Refining a nanobody against a bacterial DUF493 protein

The target is a bacterial protein containing a DUF493 domain. The site considered here consists mainly of beta strands bearing both hydrophobic and polar side chains, together with an adjoining loop rich in serine and arginine.

Target sequence: MTTQPPDPKLTMVYPCAWVFKVIGADPAALRAAAAEVFGDTPCAISTSNSSRTGRYHCLNLQVAVADEATRQTFHHQLKQHAAVKLVL

Starting nanobody (VHH) sequence: QVQLVESGGGLVQAGASLRLSCAASGSLSGIEIGLMGWYRQAPGKQRELVAAIDTDGTVLNYADSVKGRFTISRDRAKNMVYLQMNSLKPEDTAVYYCNFQWLTDSETGDSWGQGTQVTVSS

Backbone model:
Amino acid sequence: MTTQPPDPKLTMVYPCAWVFKVIGADPAALRAAAAEVFGDTPCAISTSNSSRTGRYHCLNLQVAVADEATRQTFHHQLKQHAAVKLVL
Amino acid sequence: QVQLVESGGGLVQAGASLRLSCAASGSLSGIEIGLMGWYRQAPGKQRELVAAIDTDGTVLNYADSVKGRFTISRDRAKNMVYLQMNSLKPEDTAVYYCNFQWLTDSETGDSWGQGTQVTVSS
């Protein structure tokens, strides 16, 4: 299911793609964190620019989320992971 | 050390538009990464993400309830982030907060504005 706009509805259109941006010092550790948090949930990973000094790296993690509770659980788990300095 | 000031809220009728602005100031030098977003909180509800944008101007997310109606954008030269809100509905009534998360060489930070009230009457 790709880019069609959702119909106006009282609830979310399923599945709802959400992008978590995670930032940390070690890109391999960031990928491991995504695997730990998302488990069997498919996750599309893309890289974005590192920080100005190259010390920090950013990954965009696109996942389908079924509801707001699941999105908040993933966000919390990413935020608590030692490899992740920031998550949005 | 980063201060955020929101503006642009008000009372409008359903179907109207508003543009919210968020000005970031303070100790901005040394920030390697910053993420800005707009959140809202209606009475009795949890604060929810409305829209988020990264430092390169890439939009990361919109809440489903605002897709197609709201647009987040930024002005790099002025350190401003905007939320253009079109086709406003009574359910958009909330206090809207600007948030800035940042990272320097040695520390991370998370700044919030005081919020701006948006009220949409039917």
């Amino acid at each position: 299911m790709t880019t069609q706009p959702p119909d106006p509805k009282l609830t979310m259109v399923y599945p709802c793609a959400w992008v978590f941006k995670v930032i940390g010092a070690d890109p391999a550790a960031l990928r491991a964190a995504a695997a730990e948090v998302f488990g069997d949930t498919p996750c599309a990973i893309s890289t974005s620019n590192s920080s100005r000094t190259g010390r920090y790296h950013c990954l965009n993690l696109q996942v389908a989320v079924a509801d707001e509770a699941t999105r908040q659980t993933f966000h919390h788990q990413l935020k608590q992971h030692a490899a992740v300095k920031l998550v949005l | 050390q980063v201060q955020l000031v929101e503006s642009g809220g008000g009372l409008v009728q359903a179907g109207a538009s508003l543009r919210l602005s968020c000005a970031a100031s303070g100790s901005l030098s040394g920030i390697e990464i910053g993420l800005m977003g707009w959140y809202r909180q209606a009475p009795g509800k949890q604060r929810e993400l409305v829209a988020a944008i990264d430092t390169d101007g890439t939009v990361l997310n919109y809440a489903d309830s605002v897709k197609g109606r709201f647009t987040i954008s930024r002005d790099r030269a002025k350190n401003m982030v905007y939320l253009q809100m079109n086709s406003l509905k009574p359910e958009d009534t909330a206090v809207y907060y600007c948030n800035f998360q940042w990272l320097t060489d040695s520390e991370t930070g998370d700044s919030w504005g005081q919020g701006t009230q948006v009220t949409v009457s039917s």

Residues are numbered sequentially along each chain, not by an antibody scheme. All structures and effects described here are computed, and none has been confirmed by experiment. Each step edits the baseline, the best binder design so far, and is compared with it.

The N61V/L103W/T104V variant is predicted to be a weaker binder than the starting design. In the baseline, binder Asn61 rests on target Trp18 and hydrogen-bonds to the backbone of target Val19. Binder Leu103 lies against target Tyr56 and Leu86, while its neighbour Thr104 only grazes that tyrosine. The variant cannot be placed reliably on the target, so a lost hydrogen bond and crowding by tryptophan remain only possible causes.

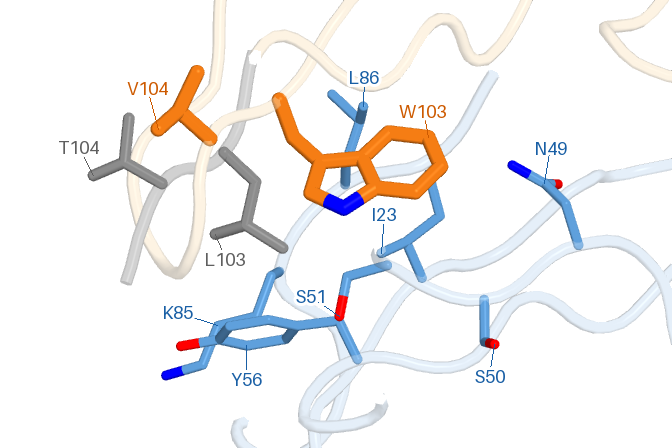
L103W/T104V near target Tyr56, Lys85 and Leu86, with old side chains in gray, new ones in orange and target residues in blue. Only one of the repeated predictions is pictured each time, with dashes for its possible hydrogen bonds; the text follows the consensus of the predictions, so the two can differ.

Once D105E is introduced, modelled binding is neither tighter nor weaker, and the baseline stays. The longer glutamate still lies against target Arg55 but loses the salt bridge that aspartate makes, suggesting that this charge pair contributes little here.

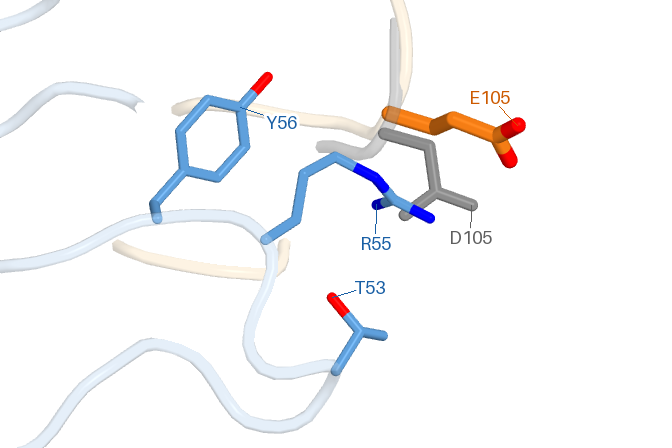
D105E beside target Thr53, Arg55 and Tyr56.

Where G30D/L35F/D56E is made, predicted affinity climbs, and the variant becomes the baseline. In CDR1, Phe35 keeps leucine's contacts with target Lys21, Ile23 and Leu88 and also reaches Leu86 and Val87. Binder Asp30 finds no steady partner, and Glu56 merely brushes target Asn49, to which aspartate was hydrogen-bonded. The binder shifts, gaining contact between its Leu103 and target Lys85 but losing the salt bridge from its Asp54 to target Lys21. Broader hydrophobic coverage by the ring is a plausible reason for the gain, although no edit is isolated.

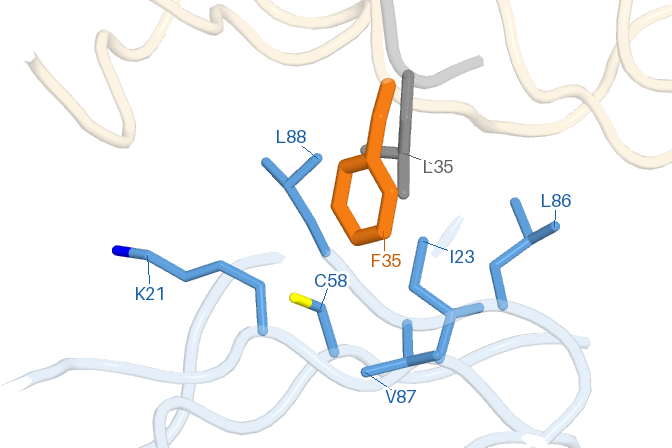
L35F among target Lys21, Ile23, Leu86, Val87 and Leu88.

With E32R/F35L/N61G, interaction with the target is expected to be strongly disfavoured. Binder Glu32 hydrogen-bonds to target Ser51 and Thr53 and pairs with Arg55. This step reverses that charge, removes the binder's Phe35 ring and strips the side chain from its lightly engaged Asn61. No dependable complex emerges, and the loss cannot be assigned to one edit.

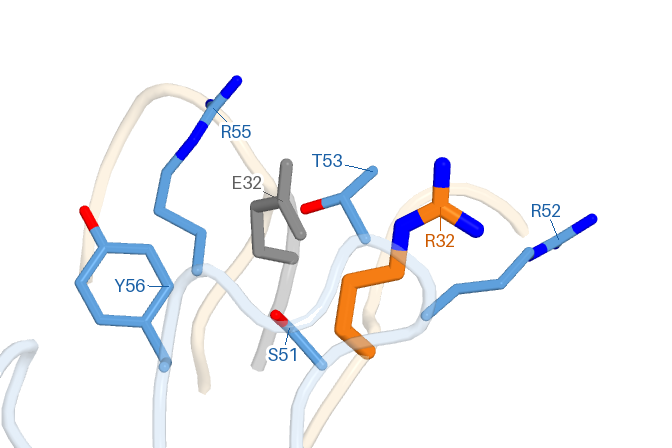
E32R near target Ser51, Thr53 and Arg55.

The S29T/I33E/N61Q variant is a far weaker binder than the baseline in the prediction, with no settled position on the target. Binder Ser29 and Asn61 have little contact to lose, but Ile33 nestles against target Ile23, Ser51 and Tyr56. Placing a carboxylate in this partly hydrophobic setting is probably costly, since it must shed water without an obvious countercharge.

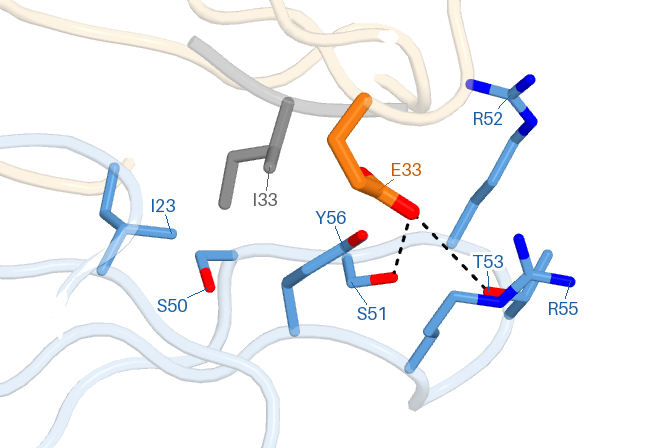
I33E near target Ile23, Ser51 and Tyr56.

Once I33F/E56D is introduced, computed binding becomes weaker. Binder Phe33 retains target Ile23 but loses Ser51 and Tyr56, and binder Leu103 parts from target Lys85. Either acid at binder position 56 only skims target Asn49. The contacts suggest that shape matters at position 33 as well as hydrophobicity, with a flat ring fitting less well than branched isoleucine.

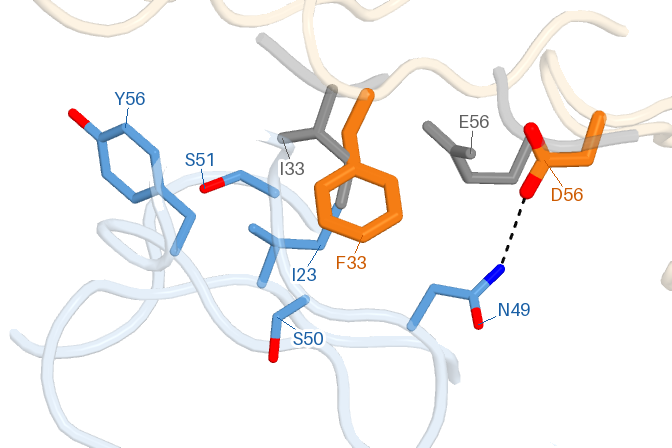
I33F/E56D with target Ile23, Asn49, Ser51 and Tyr56.

Where I33D/G34A is made, predicted affinity falls sharply and the binding geometry becomes uncertain. An acid again replaces the isoleucine that covers target Ile23. Alanine may also restrict the CDR1 backbone at Gly34, which scarcely meets target Leu86.

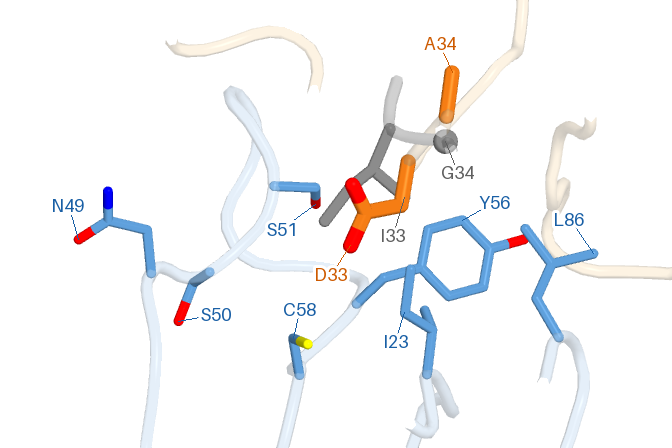
I33D/G34A laid onto the baseline pose, near target Ile23, Tyr56 and Leu86.

With E32R/S106D, interaction is predicted to be favoured, and both edits are carried forward. The binder shifts, and its Arg32 exchanges glutamate's contacts for packing against target Asn49 and Arg52. It hydrogen-bonds through its own backbone to target Asn49 and also bonds to the backbone of target Ser50. Binder Asp30 now forms a salt bridge with target Arg52, while Phe35 withdraws from target Lys21, Ile23 and Leu86. Binder Asp106 has no steady contact, though an indirect contribution is possible. E32R also appears in an earlier losing combination, so its accompanying edits evidently matter.

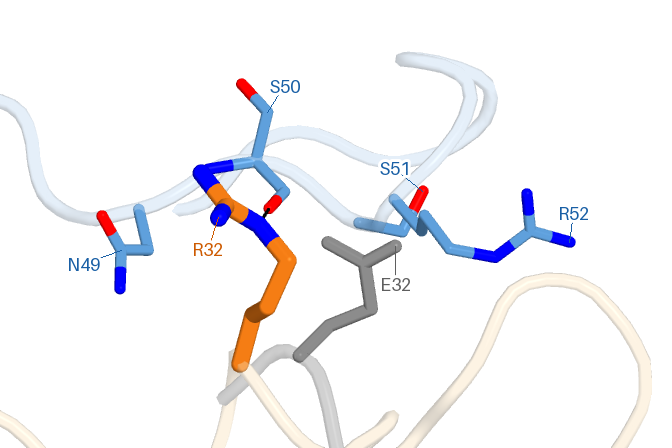
E32R with the old binder laid onto the new pose, beside target Asn49, Ser50 and Arg52.

The D105S variant is predicted to bind far more weakly than the new baseline. In the shifted arrangement, Asp105 of CDR3 hydrogen-bonds to target Ser51 and Thr53, including the Thr53 backbone, and its own backbone bonds to target Arg55. The variant has no reliable placement, probably because short, neutral serine cannot replace a carboxylate as the hub of this network.

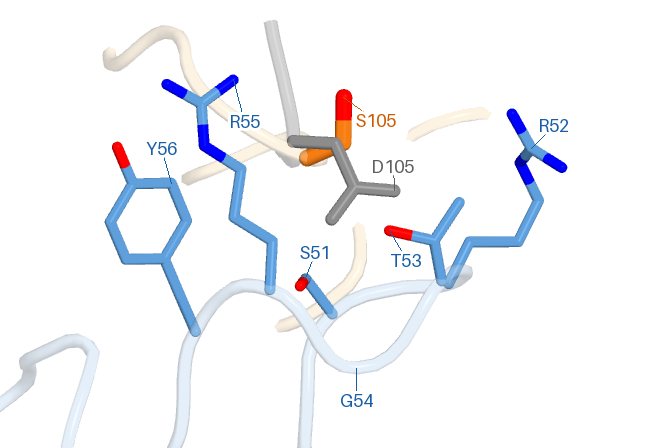
D105S laid onto the baseline pose, beside target Ser51, Thr53 and Arg55.

Once D54S is introduced, the nanobody becomes a much weaker binder in the model, with no well-defined complex. In the current baseline, Asp54 of CDR2 again forms its salt bridge with target Lys21. Serine cannot balance the lysine's charge, which likely explains the loss.

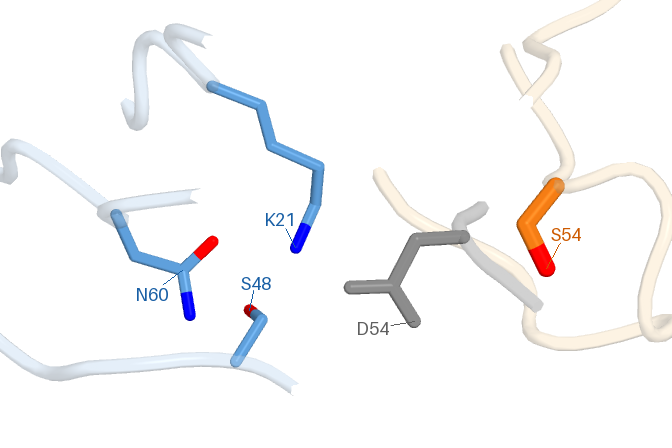
D54S near target Lys21, Ser48 and Asn60.

Where T58F is made, predicted affinity is roughly preserved, and the edit is not kept. Binder Thr58 has no stable partner, and phenylalanine only brushes target Asn60. The added ring apparently finds too little surface to bury against.

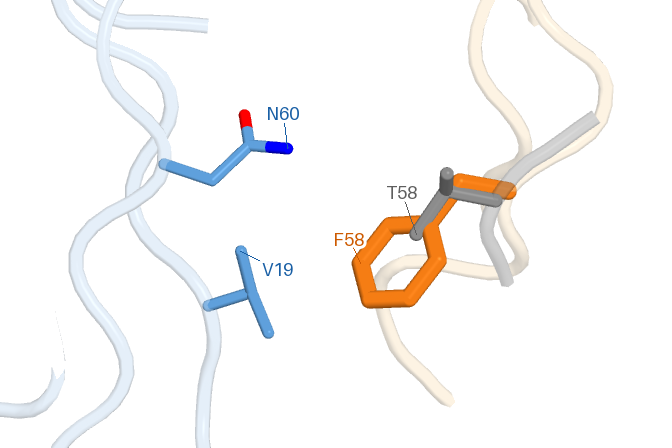
T58F near target Val19 and Asn60.

With R32T/G34Q, modelled interaction is heavily disfavoured, and the binder's position is unresolved. Threonine probably lacks the reach of arginine along target Asn49 and Arg52. Glutamine adds bulk where binder Gly34 just meets target Lys21 and Leu88, so either edit could be responsible.

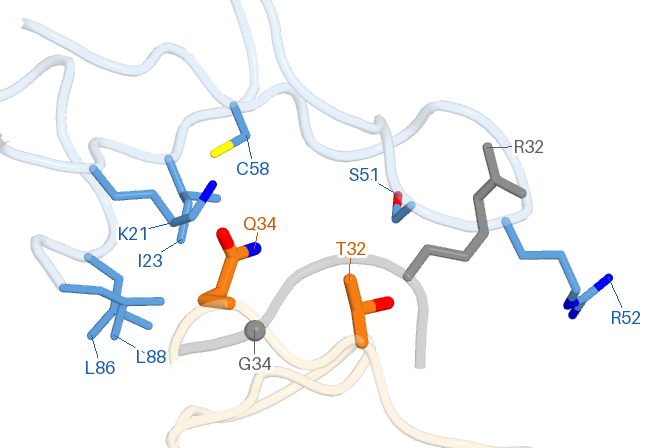
R32T/G34Q laid onto the baseline pose, near target Lys21, Arg52 and Leu88.

The R32L variant is expected to be a far weaker binder than the baseline. Leucine lies against target Tyr56, and the hydrogen bonds to target Asn49 and Ser50 disappear. As the binder shifts, its Phe35 regains contacts on the strands, but its Asp30 loses target Arg52 and its Ile33 leaves target Asn49 and Ser50. This single edit suggests that arginine holds CDR1 in register with the target loop.

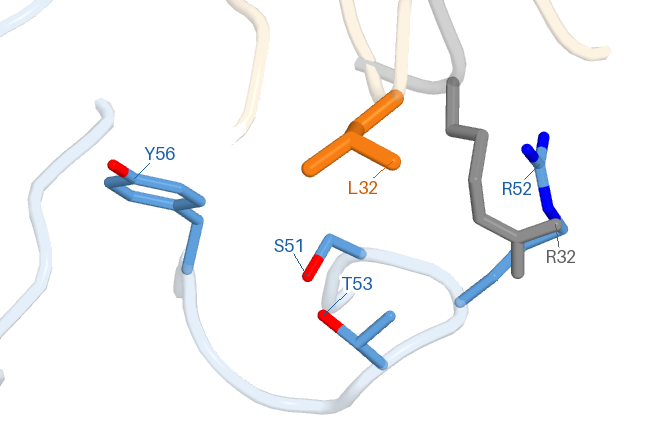
R32L with the old binder laid onto the new pose, near target Arg52 and Tyr56.

Once D30E/R32Y/D54W is introduced, predicted binding becomes much weaker, and no trustworthy arrangement is found. The step lengthens the acid paired with target Arg52, replaces the arginine lying along target Asn49 and removes the acid paired with target Lys21. The latter two positions are already known from single edits to be sensitive, so little can be inferred about D30E.

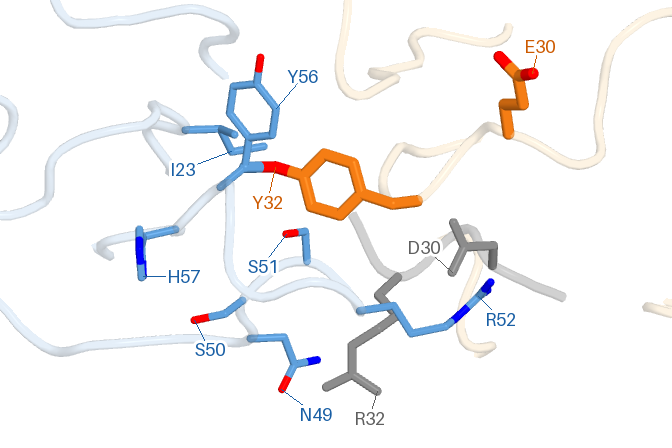
D30E/R32Y near target Asn49, Ser50 and Arg52.

Where N61G is made, computed affinity climbs steeply, and the edit joins the baseline. Binder Asn61 rests on target Trp18 and hydrogen-bonds to the backbone of target Val19, whereas glycine only grazes target Ala17 and Trp18. In exchange, binder Leu60 gains a backbone-to-backbone hydrogen bond with Val19. Removing the side chain may let CDR2 settle against the target strand, much as strands pair in a sheet. The same edit does not rescue E32R/F35L/N61G, which lacks both Phe35 and Asp106.

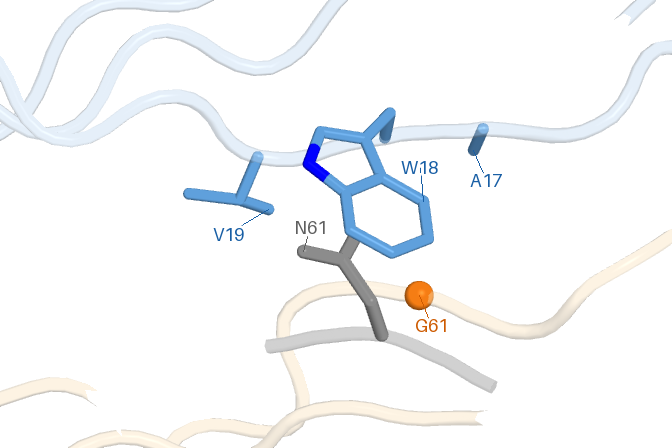
N61G beside target Ala17, Trp18 and Val19.

With L60M/D105F, interaction is predicted to be strongly disfavoured, leaving no clear binding geometry. Binder Leu60 lies against target Val19 and Lys21, where flexible methionine might fit less snugly. Phenylalanine cannot reproduce aspartate's side-chain hydrogen bonds to target Ser51 and Thr53, a likely cost given the result of D105S.

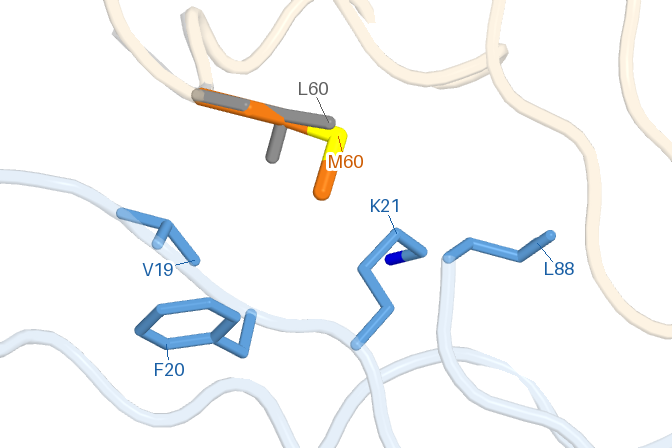
L60M laid onto the baseline pose, near target Val19 and Lys21.

The R32D/F35L/L60I variant is modelled as a far weaker binder than the baseline. Yet binder Asp32 keeps the backbone hydrogen bond to target Asn49, Leu35 still meets target Leu88, and Ile60 retains the backbone pairing with target Val19. Arginine's packing against target Asn49 and Arg52 is lost, but the contacts do not fully explain so large a drop.

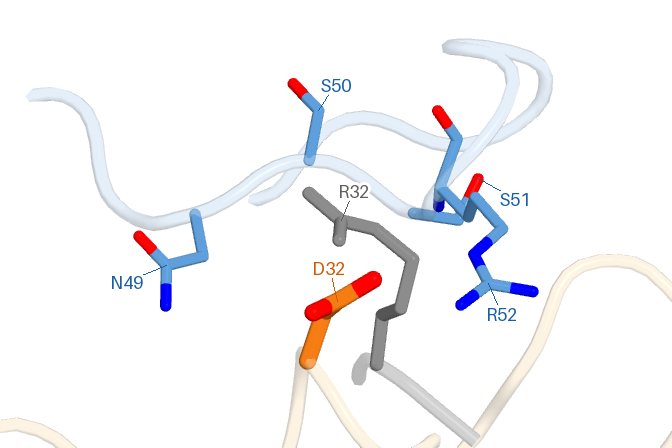
R32D beside target Asn49, Ser50, Ser51 and Arg52.

Once I33S/F35L is introduced, expected binding becomes much weaker and the complex is poorly defined. Binder Ile33 now sits among target Ile23, Asn49, Ser50 and Cys58, while Phe35 covers target Leu88. Shrinking both side chains presumably sacrifices buried hydrophobic surface.

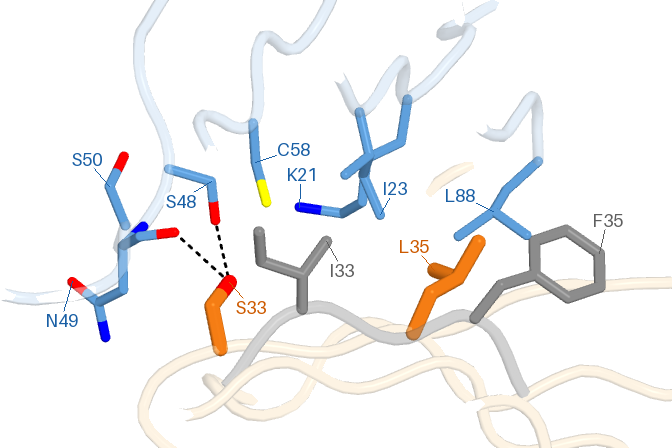
I33S/F35L near target Ile23, Cys58 and Leu88.

Where L60N/G61R/Q101E is made, predicted affinity drops steeply, with no reliable placement of the binder. A polar amide replaces the leucine against target Val19, a bulky arginine replaces the favourable glycine, and a charge appears beside hydrophobic target Leu88. Any of these could contribute.

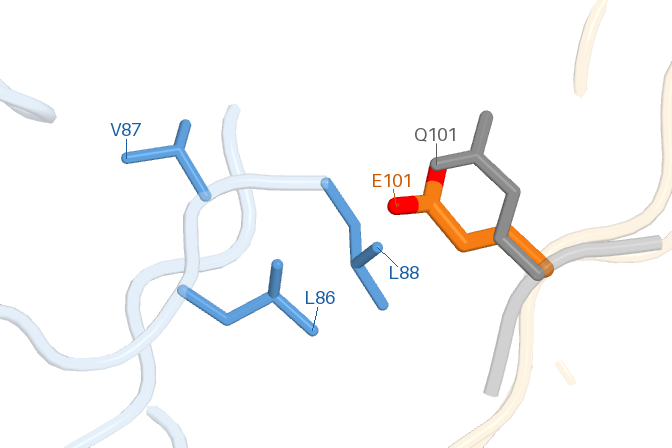
Q101E laid onto the baseline pose, near target Leu86, Val87 and Leu88.

The best design overall carries G30D/E32R/L35F/D56E/N61G/S106D and is predicted to bind far better than the start, with a confidently modelled interface.

Final sequence: QVQLVESGGGLVQAGASLRLSCAASGSLSDIRIGFMGWYRQAPGKQRELVAAIDTEGTVLGYADSVKGRFTISRDRAKNMVYLQMNSLKPEDTAVYYCNFQWLTDDETGDSWGQGTQVTVSS

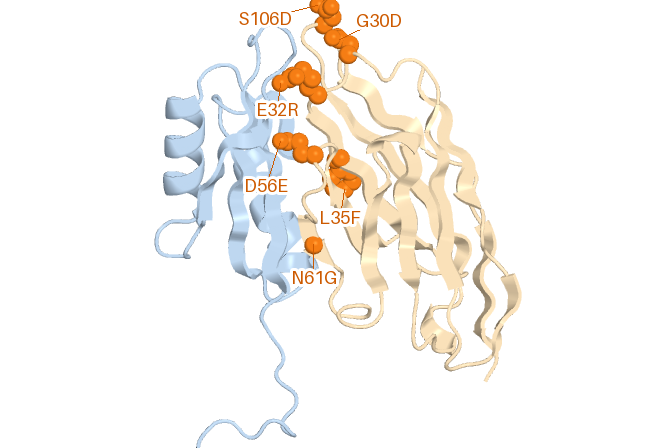
The final complex, with the target in pale blue, the binder in pale orange and side chains that differ from the start as orange spheres.

Along the target's polar loop, the predictions favour hydrogen bonding and matched charges: binder Arg32 along target Asn49 to Arg52, and binder Asp105 at target Ser51 and Thr53. Binder Asp30 pairs with target Arg52, although its contribution is never isolated. On the strands, they favour binder Asp54 opposite target Lys21, and glycine at binder position 61, which appears to let Leu60 pair its backbone with target Val19. Hydrophobic cover comes from binder Ile33 on target Ile23, Phe35 on target Leu88, and Leu103 on target Tyr56 and Leu86.

The clearest things to avoid are leucine at binder position 32 and serine at 54 or 105. Combined edits also argue, less directly, against acidic, small polar or aromatic residues at 33, a side chain at 34, and a return to leucine at 35.